# Recognizing a helix and strand on a Halomonas endonuclease

A glutamate projects from a helix of a putative endonuclease from Halomonas, near an arginine on a neighbouring strand. This protein is the target, and the binder is an antibody Fv with a heavy and a light chain. All structures and binding changes described here are computational predictions, not observations.

Target sequence: MNAEQATPHEAPVWHLYLLETAGGALYTGITTDVERRLAEHAAGRGAKALRGKGPLTLRHREPVGSHGDALRREAEIKRLSAAGKRAWLDARATAPGHHEESRCTPS

Starting antibody: VH: QITLKESGPTLVKPTQTLTLTCSFSGFSLSTTGVRFGWIRQPPGKALEWLALIIGNIMTYHTTSLKTRLTISKDTSKNQVVLTMTNMDPVDTATYYCARTIGSSSSSSRPLEIWGQGTTVTVSS VL: ELVLTQPPSVSAAPGQKVTISCSGSSSNLRYFPVSWYQQLPGTAPKLLIYDNNKRPSGIPDRFSGSKSGTSATLGITGLQTGDEADYYCGTDGSNGVVYVFGGGTELTVL

A model of the two together, with the target as the first chain:
Amino acid sequence: MNAEQATPHEAPVWHLYLLETAGGALYTGITTDVERRLAEHAAGRGAKALRGKGPLTLRHREPVGSHGDALRREAEIKRLSAAGKRAWLDARATAPGHHEESRCTPS
Amino acid sequence: QITLKESGPTLVKPTQTLTLTCSFSGFSLSTTGVRFGWIRQPPGKALEWLALIIGNIMTYHTTSLKTRLTISKDTSKNQVVLTMTNMDPVDTATYYCARTIGSSSSSSRPLEIWGQGTTVTVSS
Amino acid sequence: ELVLTQPPSVSAAPGQKVTISCSGSSSNLRYFPVSWYQQLPGTAPKLLIYDNNKRPSGIPDRFSGSKSGTSATLGITGLQTGDEADYYCGTDGSNGVVYVFGGGTELTVL
């Protein structure tokens, strides 16, 4: 096994992601491995709320940091209305690096 | 052995819609978690990623290409289909389909298995 | 959009070592893993390295990868004439949704 490619922090980096259902609903989640989690959702082994709602579109993913930071971030996004989530997505798409600058990293 | 093969027209006119099909052998699209992408390469230029599908989850290029692309799958025919509208001479390229590595040890989308490619020329 | 910069060409003699660099935004390369692809003349690309430094089955250990800060490096030791190819790095783009390739590096074995 080669050396770890994670950040110098001992804990894994948590990511926030948003999926859009075929009906236009937005699902917010967190994970340490977005590709694995997407595969679980696609296989029906993920969130029950997403079953039968395909095709799904990945609208956003961003690194956050610690599990606690990711949980707080997820709760903030989940409290938004559907229109609020779409506005949040639009703002993130036009402001490169904003979420990356808020991360707690040693660089 | 797993193989992927692209098929579709080799010559299209500007403004026409391109439809490319990726056919699979050695595995089934109904297999859970299987992932496929489309990539193109203009003559003498770099690779350009176009779209990815994981089961029924889709991602697309974020530029103006996003509005021109649709990726879908047909599990009964074991095929993935790419549709690209409003073709232009700058879209002339070799088009590849590819399958990504599984999810267990990767947080990105490395493209493990590639088709041989199909060259599409867009010319009036 | 993220740009991954590679040298346009590198060359070395058979048996020697060469390295190929891939540079980009520190936020992308810090948090998203890098893959490397080999494209032999007239053929489709082949995955060489994934997850910064892992080799798929069948790739010899003379191919290696590493990542540090804003840069990733592909190393090839014991160069063979059959290694003459184009080499591409790849990683996630700035929105975390798209995938981006480097511009490619032409390796010549002299």

Numbering runs sequentially along each chain, without an antibody numbering scheme.

## Step 1. Heavy S107D, light N52I and light G96A

Introduced into the starting antibody, heavy S107D, light N52I and light G96A produce a predicted loss in binding. They add a negative charge to CDR-H3, a hydrophobic group to CDR-L2 and a methyl to CDR-L3. Neither antibody can be placed reliably on the target, so contacts offer no explanation. The starting design stays.

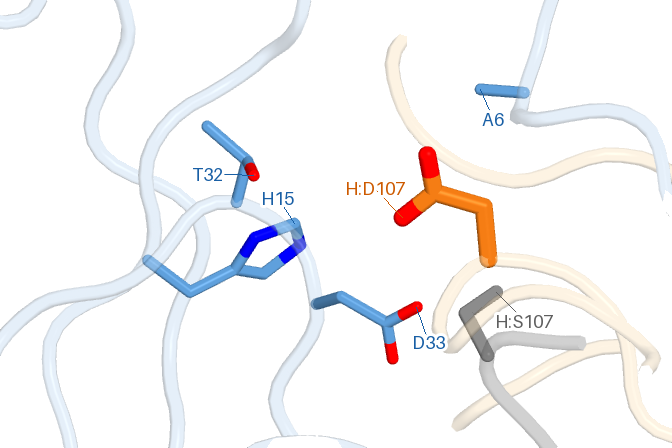
Heavy S107D is shown with target A6, H15, T32 and D33, with the old side chain gray, the new one orange and the target's residues blue. The close-ups each come from a single predicted structure, whose polar contacts are dashed; the text goes by what most predictions agree on, which may be fewer bonds.

## Step 2. Heavy T32F, heavy T59I and light V97T

The predicted affinity conferred by heavy T32F, heavy T59I and light V97T exceeds that of the starting design, and a defined binding mode emerges. In CDR-H1, heavy F32 lies against target A39, E40 and R45. In CDR-H2, heavy I59 meets target L58, while light T97 in CDR-L3 only grazes target R61.

Replacing small, polar threonines with larger hydrophobic side chains plausibly buries more surface on both helix and strand, although no substitution is tested alone. All three are carried forward.

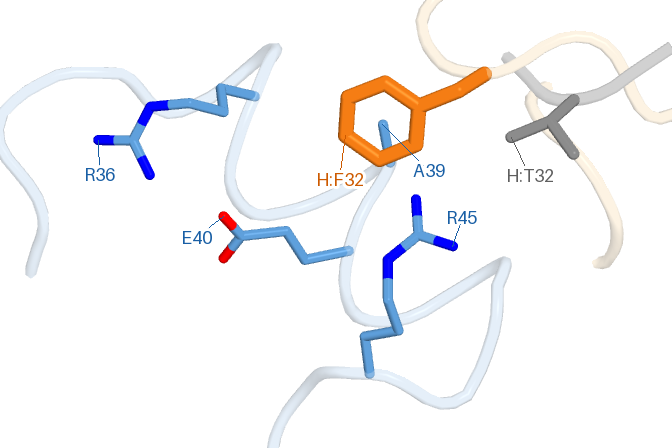
Heavy T32F is shown with target R36, A39, E40 and R45, the old binder superimposed on the new pose.

## Step 3. Heavy M58I, heavy R109F and light N95G

With heavy M58I, heavy R109F and light N95G, affinity is expected to sink far below that of the best design so far. Beforehand, heavy M58 makes backbone hydrogen bonds with target L56 and L58, and heavy R109 in CDR-H3 forms a salt bridge with target E35. Light N95 rests on target H60 and hydrogen-bonds to H99 and the R61 backbone.

Phenylalanine cannot replace the salt bridge, which is one likely cost, but the variant's own contacts are unresolved. It is set aside.

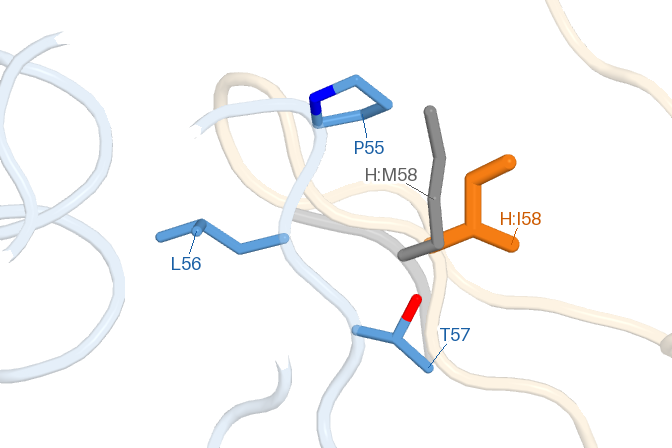
Heavy M58I is overlaid on the earlier design's pose beside target P55, L56 and T57.

## Step 4. Heavy F32V, M58Y and R109N

Heavy F32V, M58Y and R109N produce a large loss in computed binding and are dropped. The variant has no dependable orientation. Valine presumably covers less of target A39, E40 and R45 than the ring does, and short, neutral asparagine cannot balance the charge of target E35. Tyrosine also adds bulk where the backbones pair.

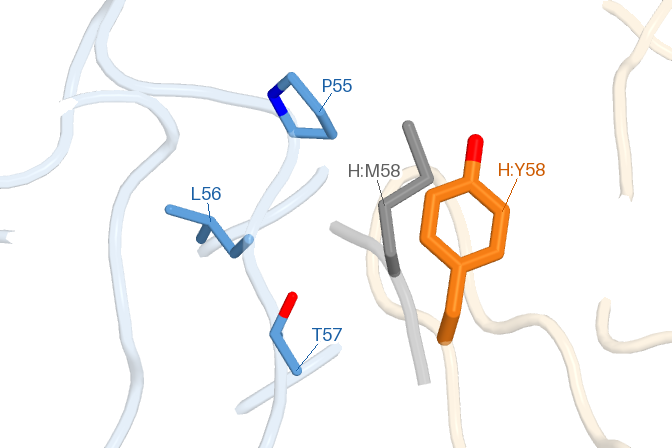
Heavy M58Y appears with target P55, L56 and T57.

## Step 5. Heavy G33F, I57V and R109W

The modelled affinity conferred by heavy G33F, I57V and R109W falls far short of the best design so far. Heavy G33 skims target A39, where a ring may not fit. Heavy I57 sits against target L38, A42 and L56, a hydrophobic patch that valine may fill less well. Tryptophan forfeits the salt bridge. With the new geometry uncertain, any of these could contribute.

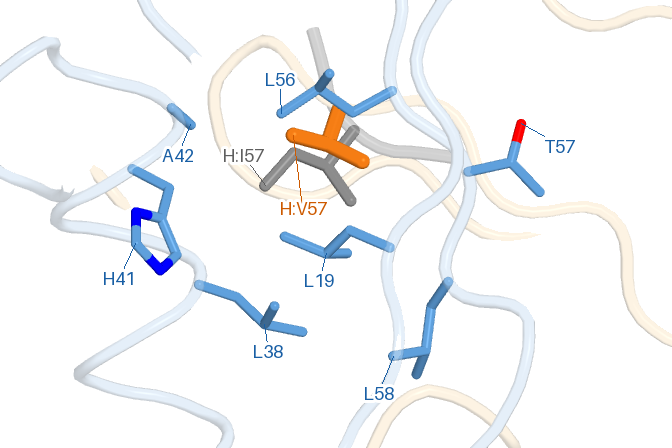
Heavy I57V is overlaid on the earlier pose among target residues including L38, A42 and L56.

## Step 6. Heavy I57L, heavy S107A and light G96L

With heavy I57L, heavy S107A and light G96L, predicted affinity drops steeply, and no reliable complex results. Leucine has isoleucine's volume but branches differently, so shape may matter against target L38, A42 and L56. Alternatively, a leucine at light 96 may crowd target R59, H60 and R61, which glycine just brushes. Heavy S107 has little contact with target D33 and E35 to lose. None is kept.

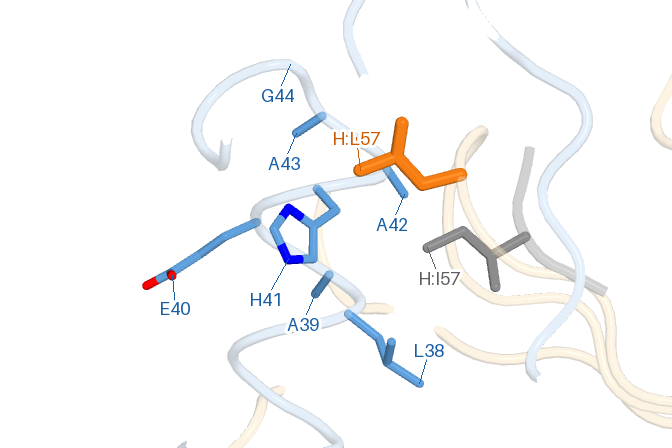
Heavy I57L is overlaid on the earlier pose beside target L38 through G44.

## Step 7. Light S94Y and N95G

Introduced into the best design so far, light S94Y and N95G weaken predicted binding and are discarded. Light S94 lies at the fringe of target R61, E62 and P63, and where tyrosine would settle is unclear. Glycine at light 95 could still bond to the target R61 backbone, but it has no side chain to lay on H60 and may loosen CDR-L3.

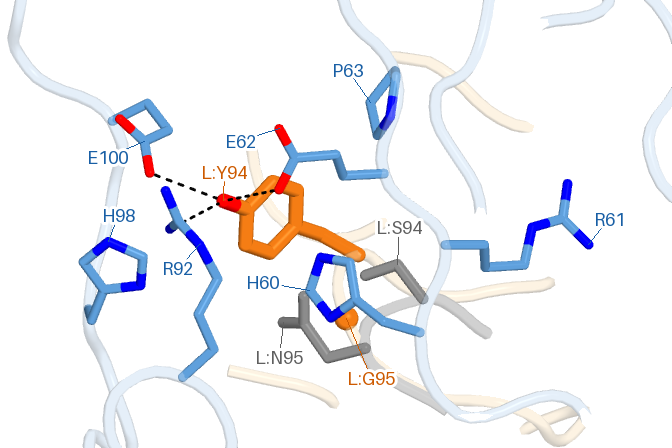
Light S94Y and N95G appear with target residues including H60, R61, E62 and P63.

## Step 8. Heavy R35Q, G55Y and S105G

The computed affinity conferred by heavy R35Q, G55Y and S105G trails that of the best design so far. Heavy R35 in CDR-H1 leans on target E35 and hydrogen-bonds to its backbone, so glutamine removes a positive charge beside an acid. Tyrosine may crowd target A42, which heavy G55 lightly touches, while heavy S105 has no lasting contact. These remain inferences, since the variant's placement is uncertain.

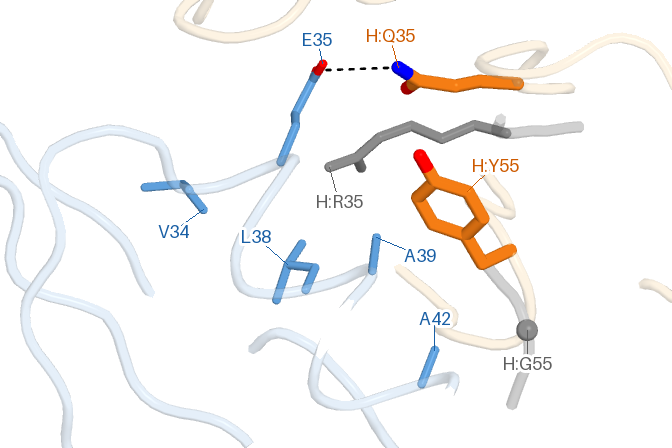
Heavy R35Q and G55Y appear with target V34, E35, L38, A39 and A42.

## Step 9. Heavy S106R, light D92S and light S94Y

With heavy S106R, light D92S and light S94Y, affinity is expected to fall far below that of the best design so far. Light D92 forms a salt bridge with target R61 but also lies near the like charge of target E35. Serine removes both attraction and repulsion, possibly a poor trade. The other substitutions put bulky groups at marginal contacts, heavy 106 being beside target D33. No clear new arrangement distinguishes these effects.

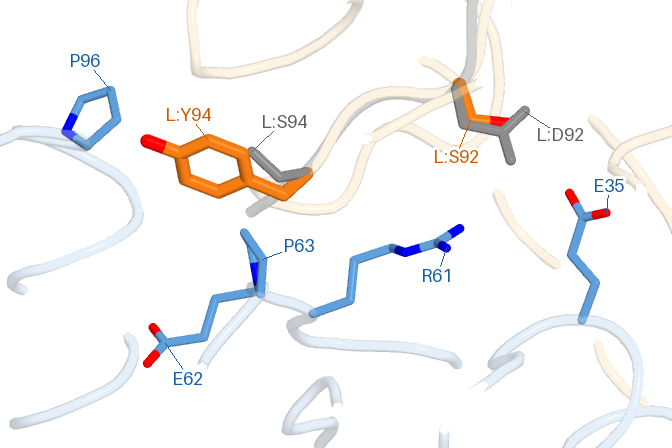
Light S94Y and D92S appear with target E35, R61, E62, P63 and P96.

## Step 10. Heavy S105T and R109F

Heavy S105T and R109F produce a large predicted loss, leave the complex ill defined and are not retained. Because the threonine is a mild change at a position without steady contact, suspicion falls on heavy R109F. The arginine's pairing with target E35 seems worth more than any repulsion from nearby target R61.

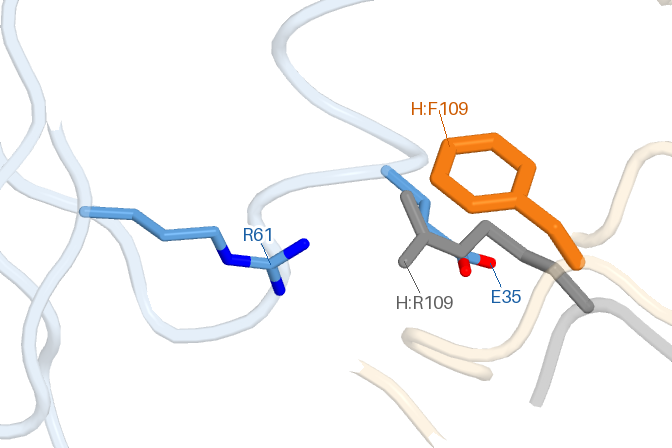
Heavy R109F appears with target E35 and R61.

## Step 11. Heavy R109Y and light N95T

The predicted affinity conferred by heavy R109Y and light N95T lags far behind the best design so far. The new contacts cannot be assigned. Tyrosine can donate a hydrogen bond but offers target E35 no countercharge, and threonine, branched close to the backbone, may not reproduce asparagine's fit against target H60 and H99.

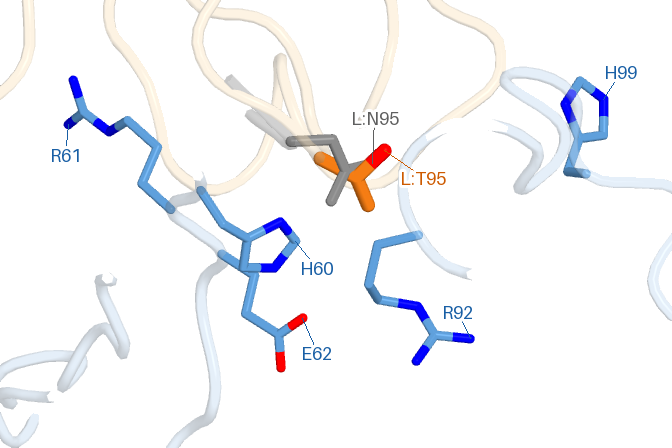
Light N95T appears with target H60, R61, E62, R92 and H99.

## Step 12. Heavy G55L and M58N

With heavy G55L and M58N, modelled affinity sinks far below that of the best design so far, with no settled binding mode. Heavy M58 bonds to target L56 and L58 through its backbone, which asparagine could also do, so those bonds alone do not explain the loss. Replacing the glycine beside target A42, or introducing a residue less suited to strands, may distort CDR-H2.

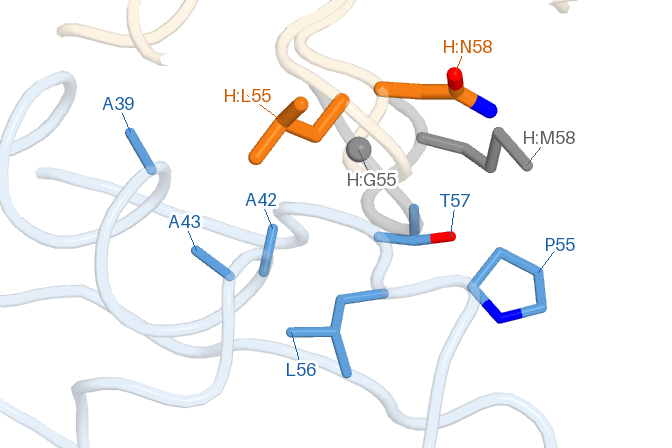
Heavy M58N and G55L appear with target A39, A42, A43, P55, L56 and T57.

## Step 13. Heavy I57M, S108E and R109K

Heavy I57M, S108E and R109K produce a large loss in predicted binding and are dropped. Lysine keeps the positive charge but lacks arginine's flat, hydrogen-bonding guanidinium group. Heavy S108 grazes target E35, so a glutamate there may be repelled, and flexible methionine may fit the patch around target L38 less snugly. The modelled complex is too uncertain to apportion the loss.

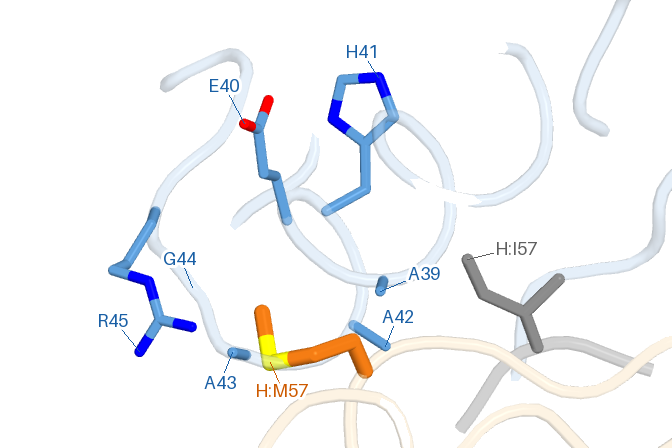
Heavy I57M is overlaid on the earlier pose beside target A39 through R45.

## Step 14. Heavy M58I and light N95G

The computed affinity conferred by heavy M58I and light N95G trails that of the best design so far. Lost packing on target H60 is again a candidate cause, though the variant cannot be positioned with confidence. This is step 3 without heavy R109F, and the milder loss supports a role for that arginine.

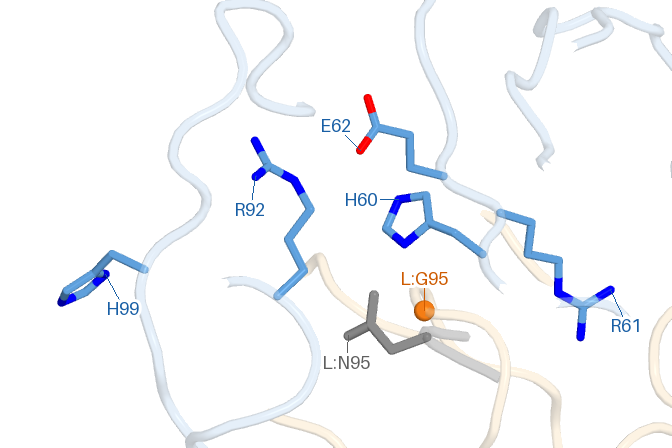
Light N95G appears with target H60, R61, E62, R92 and H99.

## Step 15. Heavy I54L and M58I

With heavy I54L and M58I, affinity is predicted to rise far above that of the best design so far. Heavy L54 keeps the contacts with target L38 and A39 and now reaches A42, while heavy I58 preserves the backbone bonds to target L56 and L58. The framework joins in, with heavy T63 against target R59 and heavy K66 hydrogen-bonded to target T57.

Leucine may follow the helix surface better, and β-branched isoleucine may steady the extended backbone. Heavy M58I also occurs in two losing variants, however, and neither substitution is tested alone. Both are kept.

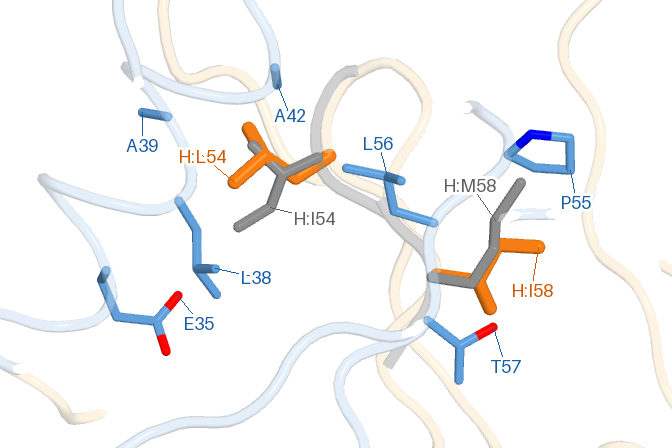
Heavy I54L and M58I appear with target E35, L38, A39, A42, P55, L56 and T57.

## The resulting design

The step 15 design is the best overall. It carries heavy T32F, I54L, M58I and T59I with light V97T, and its predicted binding far exceeds that of the start, although the interface is modelled with only moderate confidence.

Final antibody: VH: QITLKESGPTLVKPTQTLTLTCSFSGFSLSTFGVRFGWIRQPPGKALEWLALILGNIIIYHTTSLKTRLTISKDTSKNQVVLTMTNMDPVDTATYYCARTIGSSSSSSRPLEIWGQGTTVTVSS VL: ELVLTQPPSVSAAPGQKVTISCSGSSSNLRYFPVSWYQQLPGTAPKLLIYDNNKRPSGIPDRFSGSKSGTSATLGITGLQTGDEADYYCGTDGSNGTVYVFGGGTELTVL

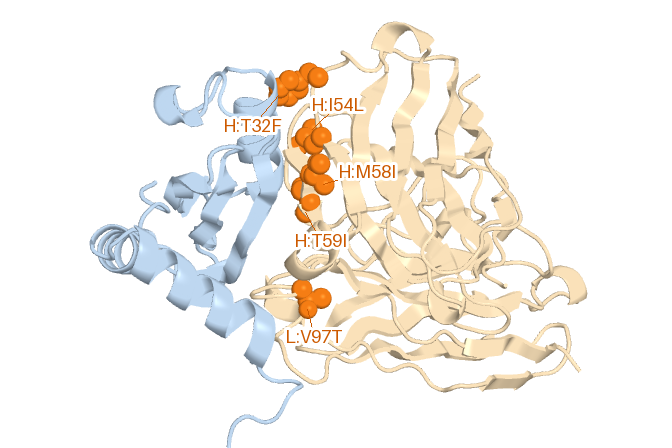
The whole final complex shows the target in pale blue and the binder in pale orange, with side chains that differ from the start as orange spheres.

## What this target wants from a binder

The predictions favor hydrophobic cover for the target helix around L38, A39 and A42, supplied by heavy F32, L54 and I57. Along the target strand they favor backbone pairing through heavy N56, heavy I58 and light N95, with nonpolar heavy I59 and light V98 over target L58. Aromatic light Y31 and F32 extend the surface toward target V13 and H15.

They also favor matched charges: heavy R35 and R109 for target E35, light D92 for target R61, and heavy K66 for target E20.

The changes to avoid, judged from substitutions made in groups, are replacing heavy R109, heavy I57 or light N95, neutralizing heavy R35 or light D92, and adding bulk at heavy G55, light S94 or light G96. Every variant that does so is predicted to bind less well.